The target was the ECF RNA polymerase sigma factor SigE from a candidate-phylum bacterium, possibly a single domain of it. The binder was a nanobody (VHH).

Target sequence: MEEKQLVKLAKGGDRRAFEALVSSCAKEIYNLALRLCGDRHKAQDIAQDAFVNAYKSIASFREDSPFSAWVRRIAVNAWKNTVRYEIRRFFTKHDSLDDNYESDDGEIKKQYASSDPPADKVLEDRQKNDSIYAVLALLNPDAREMIVLRDMEEKSYEEIAAMTGLNEGTVKSRIARAREAFKQKFIKMQGEKNES

Starting nanobody: EVQLVESGGGLVQPGGSLRLSCTASGMVLIIPRMGWYRQAPGNQRELAATISFVGGTDYADSVKGRFTISRDKNTVYLQMNSLKPEDTAVYYCHLEILDLGNRRVHYWGQGTQVTVSS

Backbone model:
Amino acid sequence: MEEKQLVKLAKGGDRRAFEALVSSCAKEIYNLALRLCGDRHKAQDIAQDAFVNAYKSIASFREDSPFSAWVRRIAVNAWKNTVRYEIRRFFTKHDSLDDNYESDDGEIKKQYASSDPPADKVLEDRQKNDSIYAVLALLNPDAREMIVLRDMEEKSYEEIAAMTGLNEGTVKSRIARAREAFKQKFIKMQGEKNES
Amino acid sequence: EVQLVESGGGLVQPGGSLRLSCTASGMVLIIPRMGWYRQAPGNQRELAATISFVGGTDYADSVKGRFTISRDKNTVYLQMNSLKPEDTAVYYCHLEILDLGNRRVHYWGQGTQVTVSS
């Protein structure tokens, strides 16, 4: 069944039609979330939240883009909200001066040993991915979004403009700045590793 | 691989209540549906209740109004009120998932006994 037909049915409340739309792009949305957050468990949560939010908002989908592109924007926003929540929670905890520093290994200090792998190039790709994700984590969310969409998802400037609501000139300039920020952080991090 | 952790069964008198829970863990793209099927001795396994990731619910006619299914991400709950002897069965947690290869796969729990005796 074509996407346009499934969208029409889903807007009418057909849950099975919506599930078919989800199946058509679930892997794409999961991989986007994984590239944004670097954590498979968070990526599962972000992807599921994105599809839940897409379901709630399907009536407002203008169909001037593919369904997957629309859900990608929802997923990016869900990820950005997660980042804002984690930052706010961190500052609230430090500002409160709560006596319960429970330090205890109360799981407050989450150490990610990253990723459970996809199959074949696990070792080599894992080493490259660890370095890339470490640098990405140093970028602000908007810069990270641009790098992920343009350089990892390989979206065109026009596609990114449609997703973000920005004109193409703004997209080009933001990508250029994001790439420069990435390069500077990457060089700095590699220089620091070499000193030890 | 997906793992299921079930809890909440037991023995209860007619009119009583139980709450089942089931938590799914493992690497999946999404879990479209979770719920419970039940099987009384000598019978086929039958649907009791399901809930989709968007909150759509389906109930067997025999439990409507008495059972309430709810879901928090990868955990599903079944609140069973006004229990009757005919609700006595093994209750199996059921998942429908999309795995990392985008394949639709079904998983079943080991089952938990619910016994309603007069």

The site lay on helices, where target residues F18, V22, F51, V52 and Y55 formed a hydrophobic patch. It also included target Y30 and polar or charged residues such as R15, E19, S23, K27, R40 and Q44. Numbering is sequential along each chain, not by an antibody scheme.

All structures and binding outcomes here came from computational prediction, and none was measured experimentally. Each trial made substitutions in the template, the best nanobody so far.

## Trial 1: S52K

S52K, in CDR2, weakened predicted binding. The serine had only grazed target E19, and the lysine variant could not be placed reliably. Repulsion from nearby target R15 may have outweighed any attraction to E19.

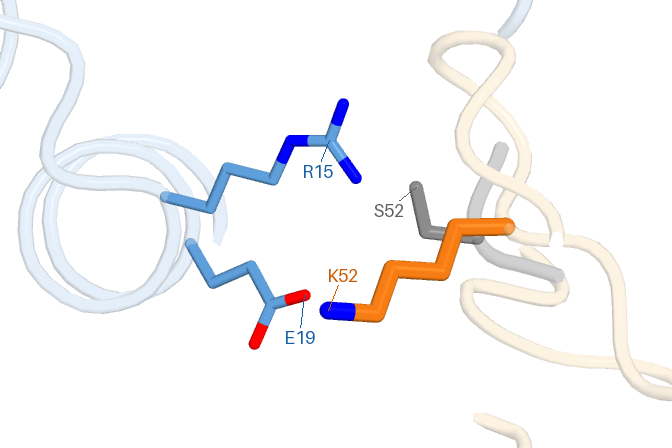
S52K near target R15 and E19, with the old side chain gray, the new one orange and target residues blue. Only one of the repeated predictions is pictured each time, with dashes for its possible hydrogen bonds; the text counts only contacts that most of the models share.

## Trial 2: V28F and V54L

With V28F in CDR1 and V54L in CDR2, predicted affinity rose, and the variant became the template. F28 kept the backbone hydrogen bond to target Q44 and added packing against it. V54 had contacted only target Y55, whereas the longer leucine also reached F18 and V52. Either gain in packing could have been responsible.

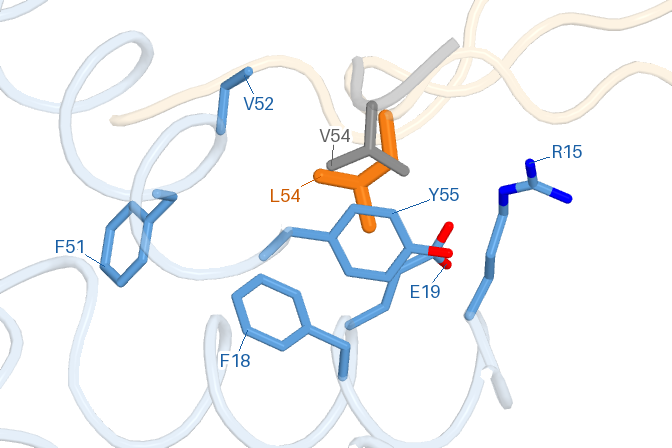
V54L among target F18, V52 and Y55.

## Trial 3: I30Q and L100D

Combining I30Q in CDR1 with L100D in CDR3 made predicted binding far weaker. I30 had rested against target Q48 and L100 against target Y30, and no dependable binding mode emerged without them. Polar replacements probably suited these packing positions poorly, although their effects were not separated.

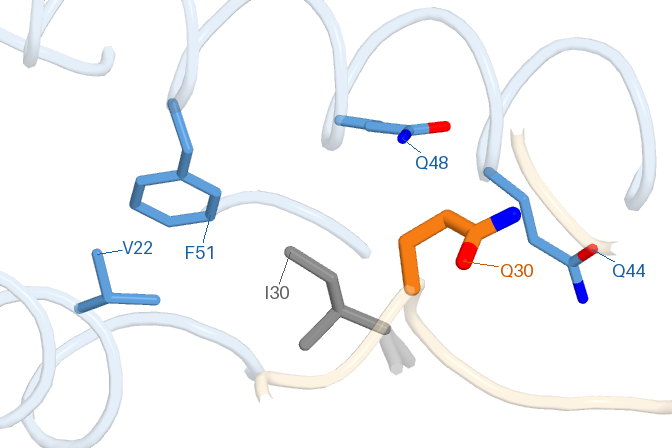
I30Q with target V22, Q44, Q48 and F51.

## Trial 4: L54V and N102G

L54V and N102G together decreased predicted affinity. Valine retained target Y55 but lost F18 and V52, while binder F53 picked up contact with F18. In CDR3, glycine gave up the hydrogen bond from N102 to the backbone of target S23. Both losses were plausible causes, and the template stayed unchanged.

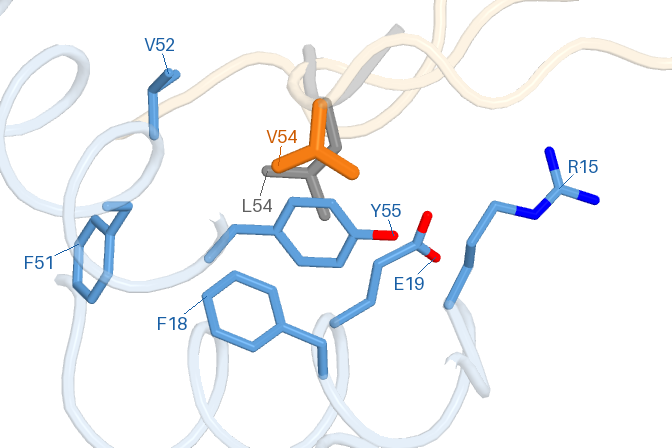
L54V beside target F18, V52 and Y55.

## Trial 5: P32F

After P32F in CDR1, predicted affinity fell sharply. The proline had made no persistent target contact, yet the variant had no reliable placement. Proline may have shaped the loop, or the aromatic ring may have been too bulky there.

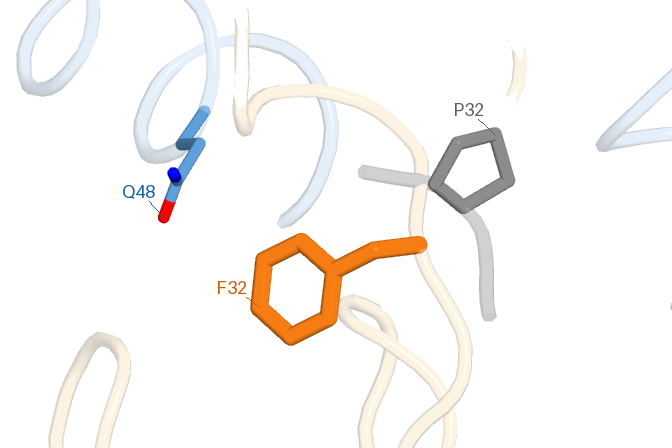
P32F with target Q48.

## Trial 6: F53Y

F53Y, in CDR2, gave weaker predicted binding. Phenylalanine had nestled among target V22, Q48, F51 and V52. With tyrosine, the nanobody sat differently and the ring met target A26 instead. The added hydroxyl was probably costly to bury in the largely nonpolar patch.

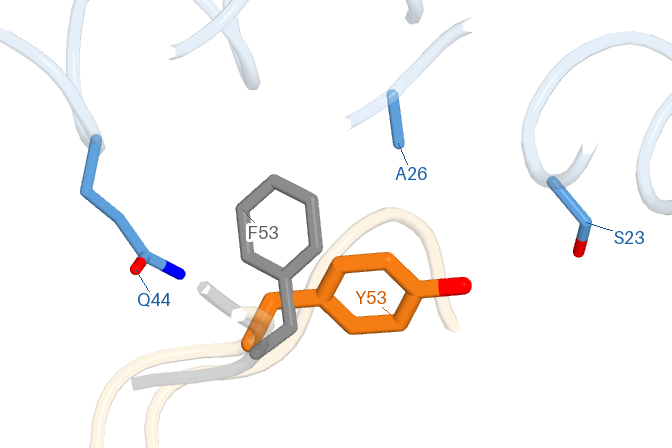
F53Y near target S23, A26 and Q44, with the old binder superimposed on the new pose.

## Trial 7: R33S

R33S, in CDR1, left predicted affinity essentially unchanged. Arginine had formed a salt bridge with target E19 while lying close to the positive target R16, and serine made no lasting contact. The lost attraction and relieved repulsion may have cancelled. The template kept R33.

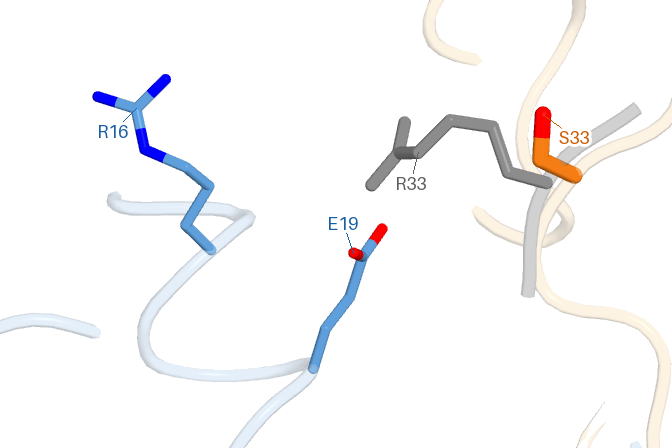
R33S beside target R16 and E19.

## Trial 8: G26N and G56Y

G26N in CDR1, paired with G56Y in CDR2, greatly decreased predicted affinity. The backbone of G26 had hydrogen-bonded to target Q44, and G56 had brushed target R15. No convincing complex was predicted. One or both positions may have needed glycine's small size or backbone freedom.

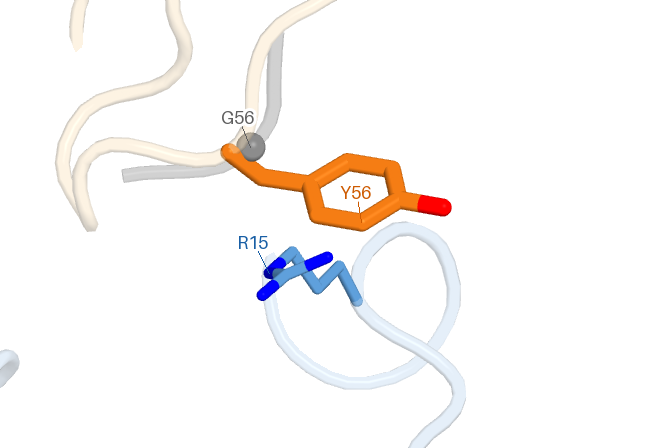
G56Y near target R15, with the variant superimposed on the earlier design's pose.

## Trial 9: N102T

N102T strengthened predicted binding and was carried forward. This CDR3 position traded a hydrogen bond to the backbone of target S23 for packing against target K27. Threonine's methyl group may have suited the aliphatic stretch of the lysine, a contact that glycine had not offered in trial 4.

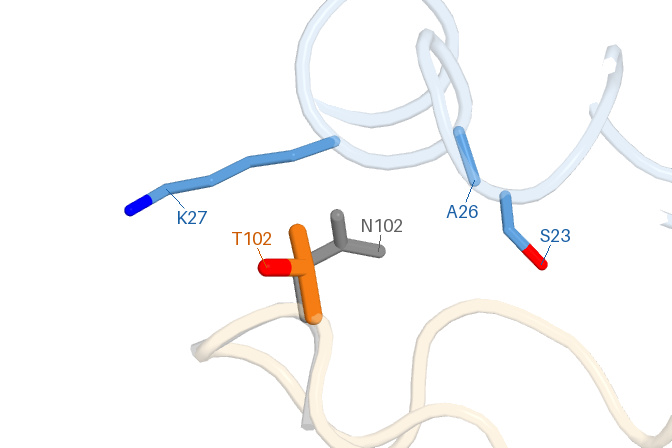
N102T with target S23, A26 and K27.

## Trial 10: G26S and I30Q

When G26S and I30Q were combined in CDR1, predicted affinity fell steeply. The original residues had contacted target Q44 and Q48, respectively, and the variant found no well-defined position. Both positions had figured in earlier large losses, but neither had been changed alone.

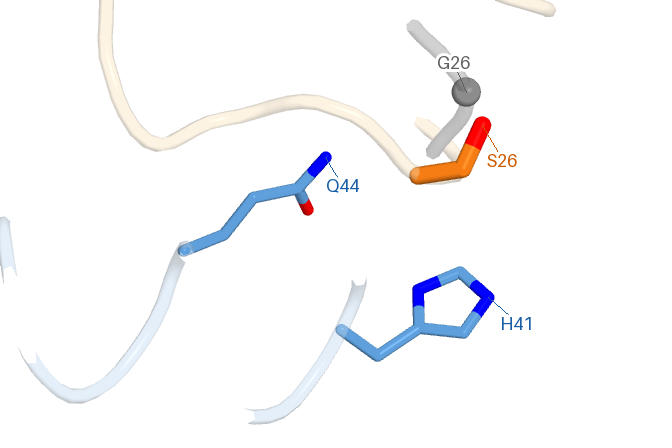
G26S near target H41 and Q44.

## Trial 11: S52R and T102E

S52R with T102E produced much weaker predicted binding. Where serine had only skimmed target R15 and E19, R52 formed a salt bridge with E19. E102 still lay against target K27, and framework N74 gained a hydrogen bond to target Q48. However, binder R33 lost its bridge to E19, and binder F53 lost contact with target V22. The new arginine may have competed for E19 and disturbed nearby packing, though T102E could also have contributed.

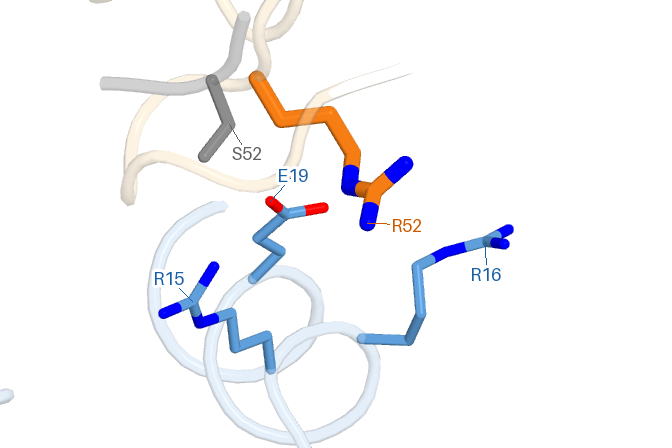
S52R among target R15, R16 and E19.

## Trial 12: L54F and G55T

The adjacent CDR2 substitutions L54F and G55T caused a large decrease in predicted affinity. L54 had lain against target F18 and Y55, while G55 had no stable contact. The variant's placement was uncertain. The ring may have crowded the patch, or threonine may have strained the loop.

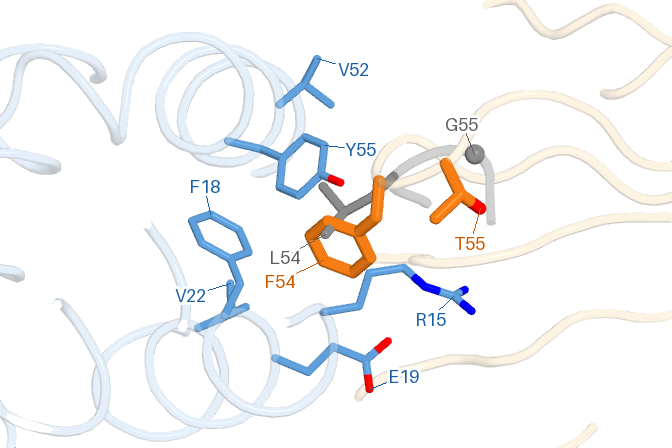
L54F and G55T near target F18, V22, V52 and Y55.

## Trial 13: L54V and G56S

With L54V and G56S, predicted binding was far weaker. Valine kept target Y55 but lost F18, which binder F53 again picked up. S56 turned a glancing contact with target R15 into packing and a hydrogen bond. These contacts alone did not explain so large a loss.

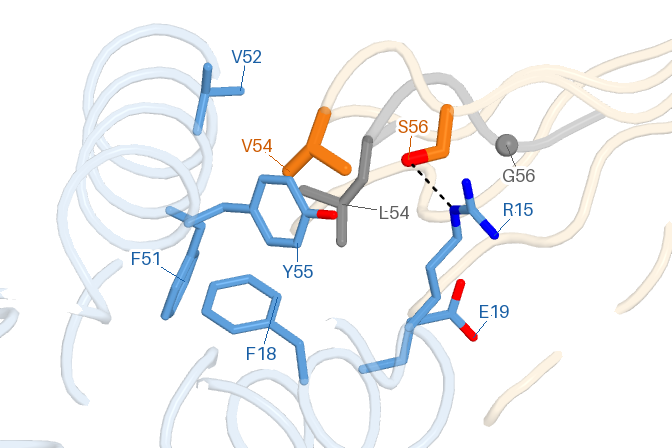
L54V and G56S with target R15, F18 and Y55.

## Trial 14: G26V and F28W

Following G26V and F28W, predicted affinity fell markedly. Both template residues had made backbone hydrogen bonds to target Q44, with F28 also leaning against it. The variant could not be positioned with confidence, perhaps because extra bulk distorted this stretch of CDR1.

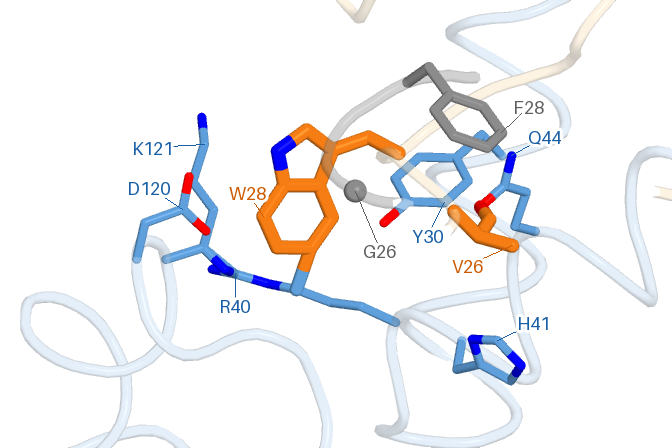
F28W and G26V near target Y30, R40, H41 and Q44.

## Trial 15: M27D and S52D

M27D in CDR1 and S52D in CDR2 increased predicted affinity, and both entered the template. D27 replaced methionine's packing against target R40 with a salt bridge. D52 formed another with target R15, which serine had scarcely reached. Elsewhere, binder F53 gained contact with target F18 and binder R104 bridged to target E19, although binder E96 also came near that like charge. Pairing with the two target arginines was a likely reason for the gain, but neither aspartate was tested alone.

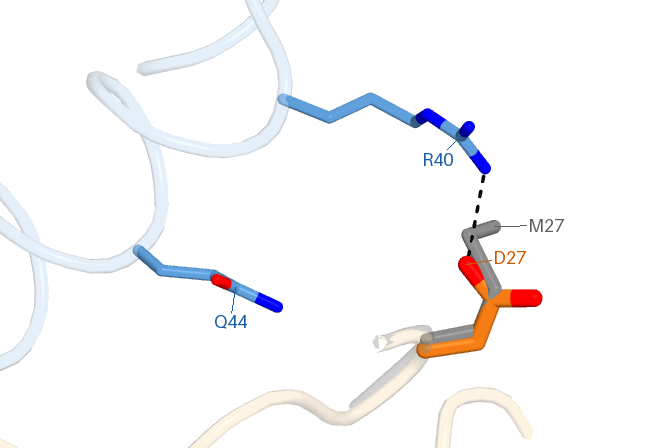
M27D beside target R40 and Q44.

## The final design

The best design came from trial 15 and carried M27D, V28F, S52D, V54L and N102T. Its predicted binding was far stronger than that of the start, and its interface was modelled with confidence.

Final nanobody: EVQLVESGGGLVQPGGSLRLSCTASGDFLIIPRMGWYRQAPGNQRELAATIDFLGGTDYADSVKGRFTISRDKNTVYLQMNSLKPEDTAVYYCHLEILDLGTRRVHYWGQGTQVTVSS

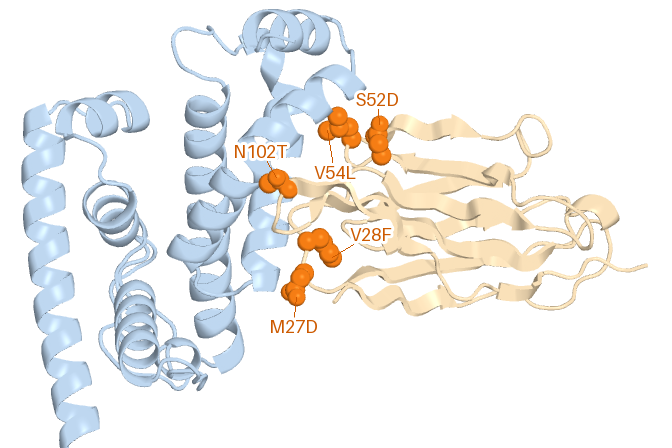
The final complex, with the target pale blue, the binder pale orange and side chains that differ from the start as orange spheres.

## What this target wants from a binder

The predictions favored hydrophobic CDR2 residues on the target's nonpolar patch: phenylalanine at binder position 53 against target F18 and V22, and leucine at 54 against target F18, V52 and Y55. Binder L29, L98, L100 and T102 covered the target helix from S23 to Y30, with threonine preferred over asparagine at 102. In CDR1, G26 and F28 held target Q44 through backbone hydrogen bonds.

Around this packing, the predictions favored complementary charges, with aspartates at binder positions 27 and 52 facing target R40 and R15. Binder R104 and K73 paired with target E19 and D49, respectively, while binder R33 appeared dispensable.

The predictions disfavored lysine at binder position 52, tyrosine at 53 and phenylalanine at 32. Paired substitutions also argued, less directly, against replacing the glycines at 26, 55 and 56, making positions 30 and 100 polar, or changing the size of L54. A new salt bridge or hydrogen bond did not guarantee stronger predicted binding when existing packing was lost along with it.